Side-chain changes in a nanobody designed against an Nlp family regulator

The starting design is a nanobody modelled against an Nlp family transcriptional regulator from Magnetovibrionaceae.

Target: MAKQKDTHWWDVKAALGKKGISLSEVALRHGVSTAAIAKIKRVPNARLQSAIAEVLGAAPQDIWPSRYYVSSGRPVRPSTWLRKNNRTMRRAHVKKSEAA

Starting nanobody: QVQLQESGGGLVQAGGSLRLSCAASGTTRRISKMGWYRQAPGKERELVASILNVGITNYADSVKGRFTISRDNAKNTVYLQMNSLKPEDTAVYYCAVTLVDPRYYSNRTDYWGQGTQVTVSS

Co-folded model of the target and the binder:
Amino acid sequence: MAKQKDTHWWDVKAALGKKGISLSEVALRHGVSTAAIAKIKRVPNARLQSAIAEVLGAAPQDIWPSRYYVSSGRPVRPSTWLRKNNRTMRRAHVKKSEAA
Amino acid sequence: QVQLQESGGGLVQAGGSLRLSCAASGTTRRISKMGWYRQAPGKERELVASILNVGITNYADSVKGRFTISRDNAKNTVYLQMNSLKPEDTAVYYCAVTLVDPRYYSNRTDYWGQGTQVTVSS
């Protein structure tokens, strides 16, 4: 099956907003800081992704397909995902990243 | 058991339009995702478009700007408006829906329609 693209973070936030639920409220319900849940933008967190998905009424695999194995539906480990998707950031001291 | 009724396929000239519909029945649970996939002979089945219950859409690059997906949650029906059709769009189009366990939204099951033929002649 062809793999879908991950939902853009702004679209996730907009969908939550249409439900009348903020990221702060999701964070509160799950005993984490607002910063912790906002970190999902860049760093996988299966538990908090499931929390957001529940509010949206969708499977987290359908919101962030890249963060789950296709065959099993199980979450990719954050360290594994970051290595595959974060290569250009290993040289963060290089001026190119600041020009973007 | 979930049943999917597809309609709207057929033969059309290049540049023409078709509208596919798919109605899901046999469940009282909310359907989290509905979508359309297609498979041409000798090719792998590919996503055409999908739409989540909250309205988030995803389109294959090859159909962006030409196809529009929508859904009517009250009728459990998904639609695909296909404009500016090309011979390359010729395929069997399958409706698919995803149901989720309301206690564990990561526990998902896909259901598939029987498929409807779309043929675009030059």
């Amino acid at each position: 099956m062809a793999k879908q693209k991950d939902t853009h973070w702004w679209d996730v936030k907009a969908a939550l907003g249409k439900k009348g639920i903020s990221l702060s409220e999701v964070a509160l319900r799950h005993g984490v800081s607002t910063a912790a849940i906002a970190k999902i933008k860049r760093v996988p967190n299966a538990r908090l992704q499931s929390a957001i998905a529940e509010v949206l009424g969708a499977a987290p695999q359908d919101i962030w397909p890249s963060r789950y194995y296709v065959s099993s539906g199980r979450p990719v480990r954050p360290s594994t995902w970051l290595r595959k998707n974060n290569r250009t950031m290993r040289r963060a001291h290089v001026k190119k990243s600041e020009a973007a | 058991q979930v049943q999917l009724q597809e309609s709207g396929g057929g033969l059309v000239q290049a540049g023409g339009s078709l509208r596919l519909s798919c109605a899901a029945s046999g469940t009282t649970r909310r359907i989290s995702k509905m979508g359309w996939y297609r498979q041409a002979p000798g090719k792998e089945r590919e996503l055409v478009a999908s739409i989540l219950n909250v309205g988030i859409t995803n389109y294959a690059d090859s159909v962006k700007g030409r196809f529009t997906i929508s859904r009517d949650n009250a009728k459990n029906t998904v639609y695909l408006q296909m404009n500016s059709l090309k011979p390359e769009d010729t395929a069997v189009y399958y409706c698919a829906v995803t149901l989720v366990d309301p206690r564990y939204y990561s526990n998902r099951t896909d259901y598939w329609g029987q498929g409807t033929q779309v043929t675009v002649s030059s």

Residues are numbered sequentially along each chain, not by an antibody scheme. The binder's CDR loops cover the target's helix-loop-helix stretch from E54 to D62, while its framework meets the target's N-terminal tail. All structures and outcomes here are computed predictions, untested by experiment.

1. Binder R108, in CDR3, lies against target A59 and Q61 and forms a salt bridge with target D62. Is predicted binding diminished in the R108->P variant? Yes, greatly. Proline keeps the A59 and Q61 contacts but cannot pair with D62. Binder S32 gains hydrogen bonds, but in this setting they apparently cannot offset the lost salt bridge.

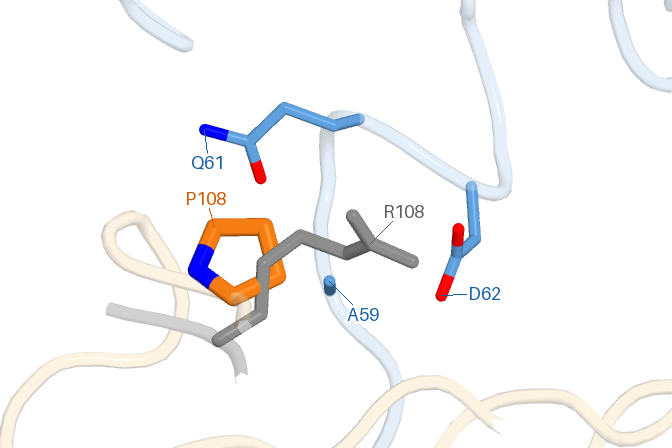
R108->P beside target A59, Q61 and D62, with the old side chain gray, the new one orange and the target blue. Each close-up shows one of several predicted models, with close polar atoms joined by dashes; only those that persist from model to model count as bonds in the text.

2. Binder V100, in CDR3, rests on target A59. Could V100->P weaken the interaction? Yes, it likely weakens it severely. The model finds no reliable placement, perhaps because proline's rigid backbone distorts the loop.

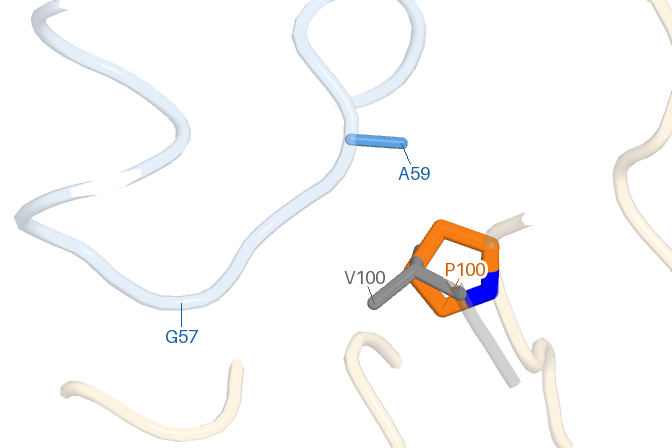
V100->P near target G57 and A59.

3. Binder N58, in CDR2, hydrogen-bonds to the backbone of target K5. Is the N58->T variant a poorer binder than the running best? Yes, it is predicted to be poorer. Threonine only grazes K5 and is probably too short to make that bond.

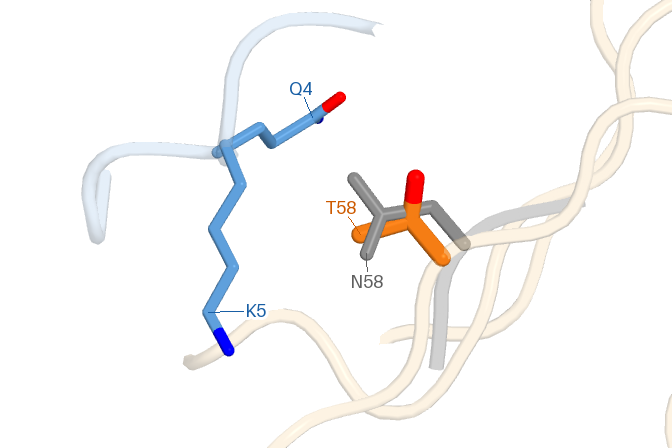
N58->T near target Q4 and K5.

4. Binder L52 (CDR2) brushes target A58, D62 and I63. In CDR3, Y105 covers target E54, G57 and A58, while S106 touches target P60 and bonds through its backbone to Q61. Is L52->Y with Y105->F and S106->R expected to enhance, reduce or preserve affinity? To reduce it sharply. No dependable pose emerges; added bulk may be responsible, but no substitution can be singled out.

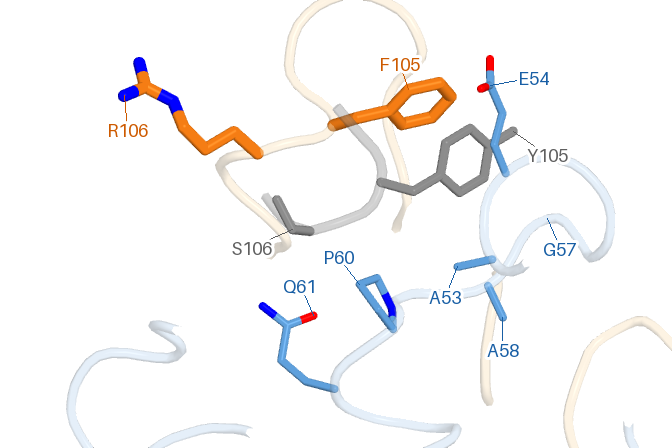
Y105->F and S106->R laid onto the earlier pose, near target E54, A58, P60 and Q61.

5. Binder S50, in CDR2, just reaches target Q4. Does S50->N damage the interface? Yes, binding likely suffers. Asparagine hydrogen-bonds to Q4, but binder N58 loses its bond to the target K5 backbone, suggesting that the larger side chain unsettles its neighbour.

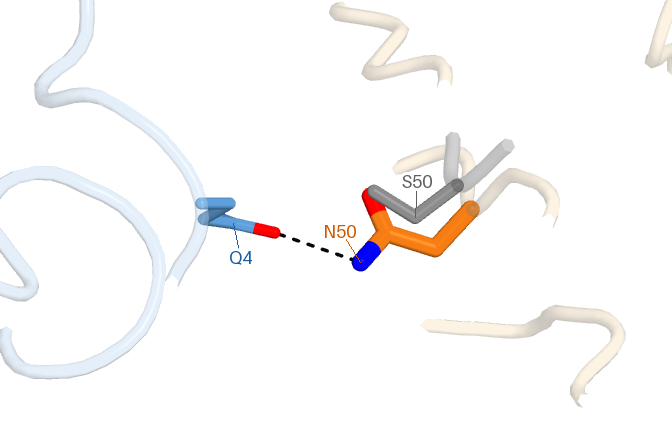
S50->N beside target Q4.

6. Binder S32, in CDR1, sits against target A58. Is predicted binding diminished in the S32->T variant? Yes, markedly. Threonine still touches A58, but binder V100 and R108 lose target A59, and binder S106 loses its bond to target Q61. Even an extra methyl group seems too much here.

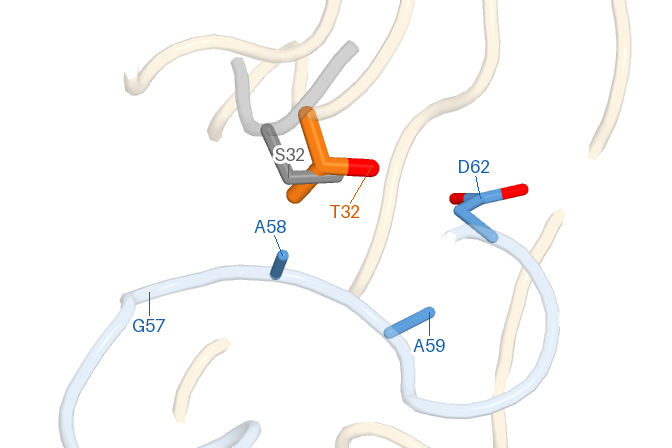
S32->T near target G57, A58, A59 and D62.

7. In CDR3, binder S106 contacts target P60 and Q61, R108 pairs with target D62, and T109 makes no steady contact. Could S106->N, R108->V and T109->E together weaken the interaction? Yes, they likely weaken it greatly. The complex has no convincing pose. Removing a positive charge and adding a negative one near D62 may contribute, though the effects cannot be separated.

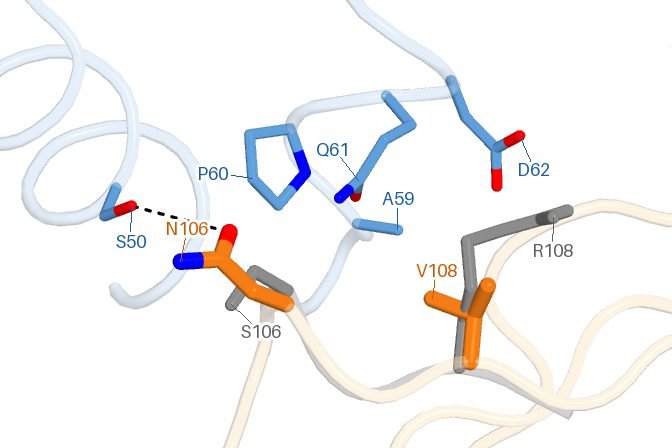
R108->V and S106->N near target A59, P60, Q61 and D62.

8. Binder T98, in CDR3, only skims target D62. Is the T98->S variant a poorer binder than the running best? No, it is predicted to be better, and becomes the running best. Serine hydrogen-bonds to D62, binder S32 gains bonds to D62 and the target A59 backbone, and binder L52 settles against D62. Dropping the methyl group probably lets polar groups gather around this carboxylate.

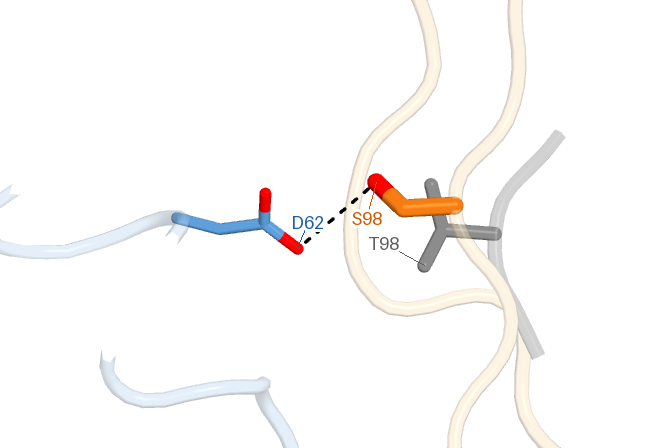
T98->S beside target D62.

9. Binder K33 (CDR1) bonds to target Q4 and forms a salt bridge with D62. In CDR3, R103 has no steady contact and Y105 covers target E54, G57 and A58. Is K33->R with R103->D and Y105->V expected to enhance, reduce or preserve affinity? To enhance it, and all three are carried forward. Arginine keeps lysine's contacts and also bonds to the D62 backbone, valine meets target A53, E54 and A58, and aspartate stays unengaged. Arginine's broader bonding capacity plausibly helps, but the credit belongs to the set.

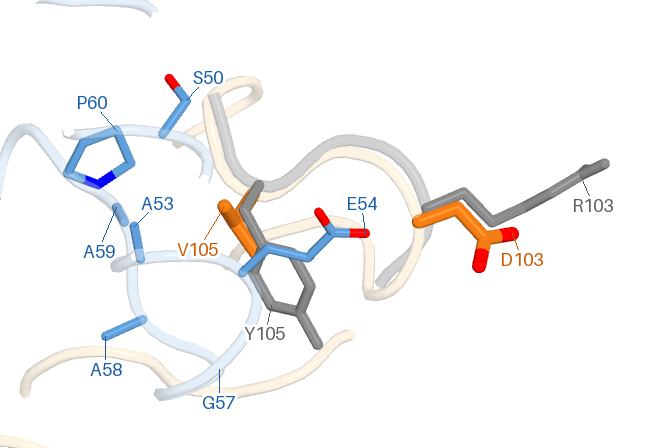
Y105->V and R103->D near target A53, E54, G57 and A58.

10. Binder R33 now links target Q4 and D62. Does R33->Y damage the interface? Yes, binding likely suffers badly. Tyrosine still touches D62 but loses the salt bridge and hydrogen bonds, and binder Y37 loses a bond to Q4. A neutral ring appears a poor replacement for positive charge here.

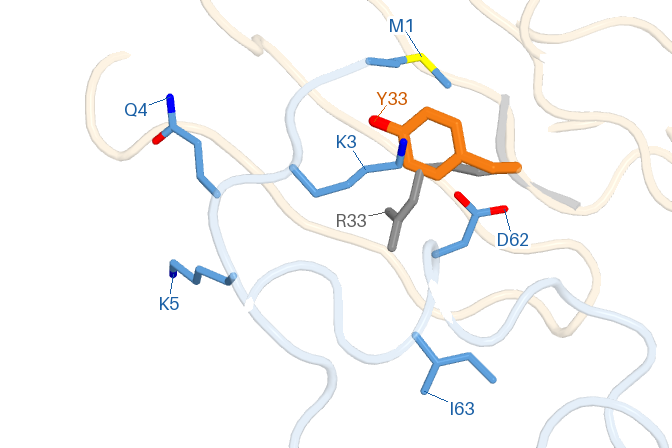
R33->Y near target Q4, K5, D62 and I63.

11. Binder R33 and R108 both pair with target D62, while N58 lightly touches target Q4 and K5. Is predicted binding diminished with R33->E, N58->H and R108->K? Yes, drastically. The model cannot place the binder with confidence. Repulsion between glutamate and D62 is a plausible cause, though it is not tested alone.

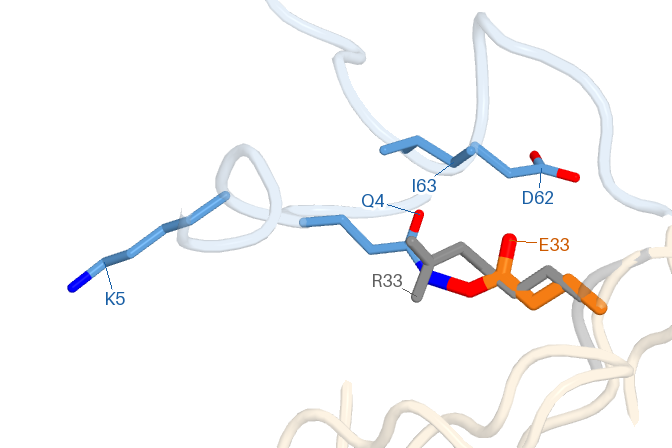
R33->E near target Q4, K5, D62 and I63.

12. Binder S32 bonds to target A59 and D62, R33 to target Q4 and D62, and N53 (CDR2) to the backbone of target L56 and G57. Could S32->Y, R33->Y and N53->Q weaken the interaction? Yes, they likely weaken it severely. No trustworthy pose results. R33->Y is costly by itself, and a ring at position 32 probably adds crowding.

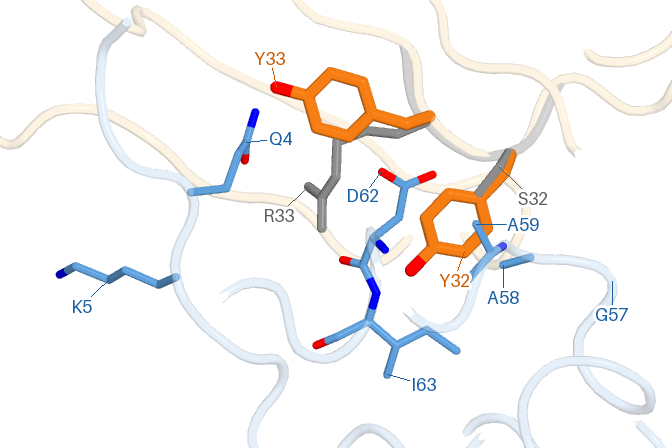
S32->Y and R33->Y laid onto the earlier pose, near target Q4, G57, A58, A59 and D62.

13. Binder S50 now hydrogen-bonds to target Q4. Is the S50->R variant a poorer binder than the running best? Yes, it is predicted to be poorer. Arginine bonds to Q4 and the backbone of target K5 and D62, but binder R33 loses its hold on Q4 and the D62 backbone. The arginines seem to compete for partners.

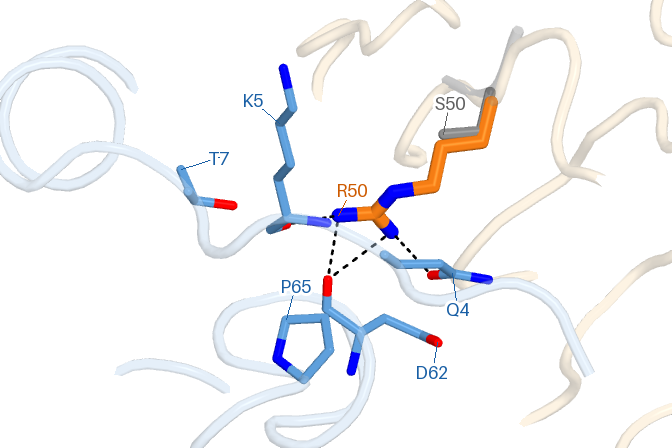
S50->R near target Q4, K5, T7, D62 and P65.

14. Binder R108 still touches target A59 and Q61 and pairs with D62. Is R108->P expected to enhance, reduce or preserve affinity in the present design? To enhance it, giving a new running best. Proline again keeps A59 and Q61 and gives up the salt bridge. CDR3 rearranges, with Y104 taking over target A53 and E54 from V105 and bonding through its backbone to target S50. The reversal from the first variant may arise because binder S32, R33 and S98 already satisfy D62, leaving proline free to shape the loop.

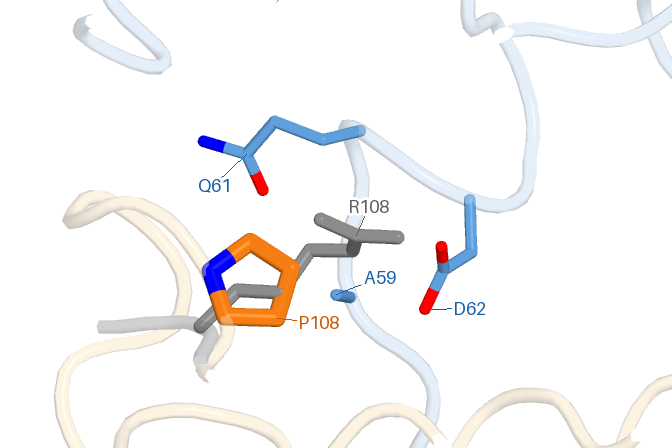
R108->P beside target A59, Q61 and D62.

15. Binder S50 is again only in light contact with target Q4. Does S50->D damage the interface? Yes, binding likely suffers. Aspartate bonds to Q4, but binder N58 loses contact with target K5. As with asparagine and arginine, a larger residue seems to gain contact at a neighbour's expense.

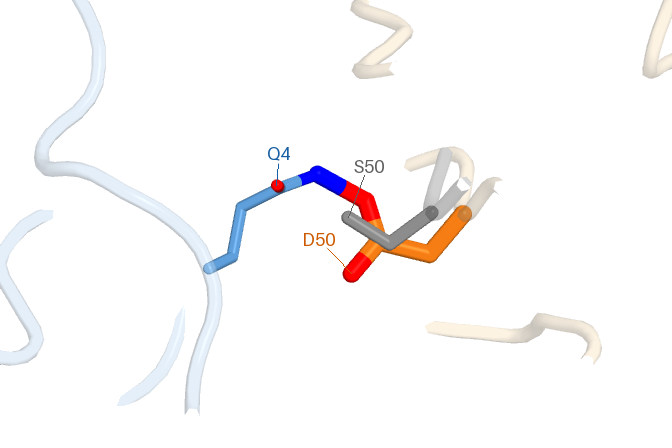
S50->D beside target Q4.

16. Binder N53 bonds to the backbone of target L56 and G57. In CDR3, V97 has no steady contact and Y104 covers target A53, E54, G57 and A58. Is predicted binding diminished with N53->L, V97->F and Y104->H? Yes, greatly. Leucine touches G57 but cannot make asparagine's bonds, neither new ring engages the target, and binder N107 loses its bonds to target V70 and S71. Several of these losses may share the blame.

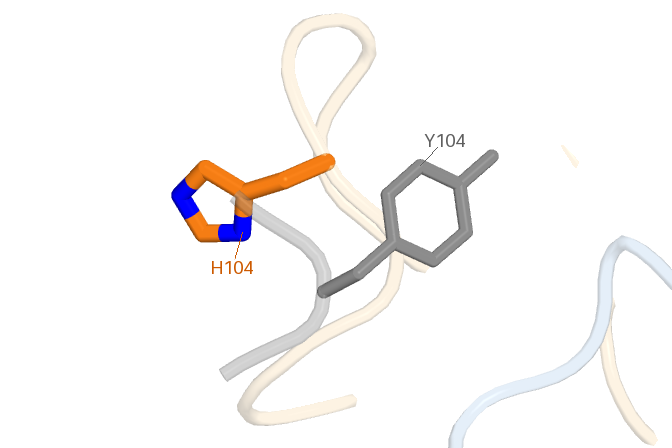
Y104->H with the old binder laid onto the new pose, where no target residue is close enough to be drawn.

17. Binder S32 bonds to target A59 and D62, M34 (CDR1) has no steady contact, and P108 rests on target A59 and Q61. Could S32->Y, M34->L and P108->E weaken the interaction? Yes, they likely weaken it severely. The model settles on no reliable pose. Bulk at position 32 and negative charge near D62 are both suspects.

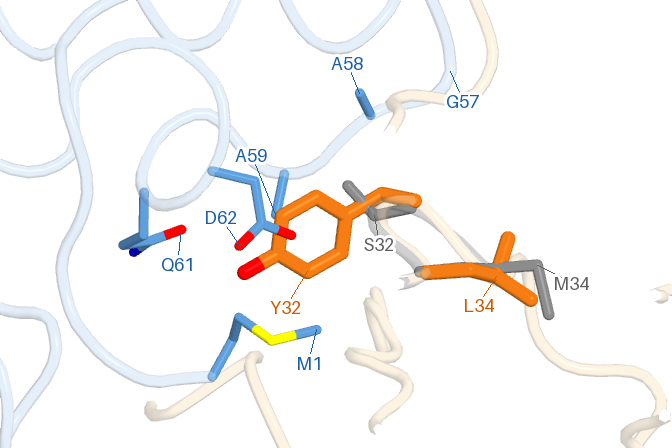
S32->Y and M34->L laid onto the earlier pose, near target G57, A58, A59 and D62.

The best design overall is variant 14, which carries K33->R, T98->S, R103->D, Y105->V and R108->P. Its interface is confidently modelled, and it is predicted to bind far better than the start.

Final nanobody: QVQLQESGGGLVQAGGSLRLSCAASGTTRRISRMGWYRQAPGKERELVASILNVGITNYADSVKGRFTISRDNAKNTVYLQMNSLKPEDTAVYYCAVSLVDPDYVSNPTDYWGQGTQVTVSS

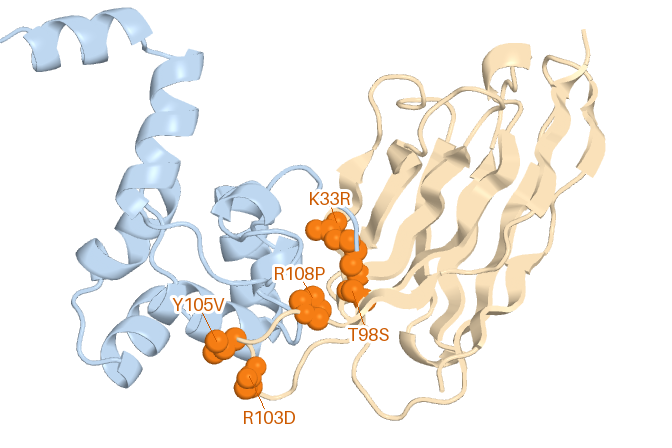
The final complex, with the target pale blue, the binder pale orange and side chains that differ from the start as orange spheres.

The predictions favor a binder built around target D62, with a positive side chain at binder position 33 and small hydroxyl-bearing serines at 32 and 98. Target A53 to A59 offers a surface of small side chains and exposed backbone, suited to binder Y104 and V100 for packing and N53 for hydrogen bonding. Along the target's tail, serine at binder position 50 and asparagine at 58 fare best. Proline at 108 is favored only in the later design, where D62 has more partners. The predictions argue against bulk at 32 or 50, proline at 100, loss of the positive charge at 33 and, less certainly, acidic residues facing D62.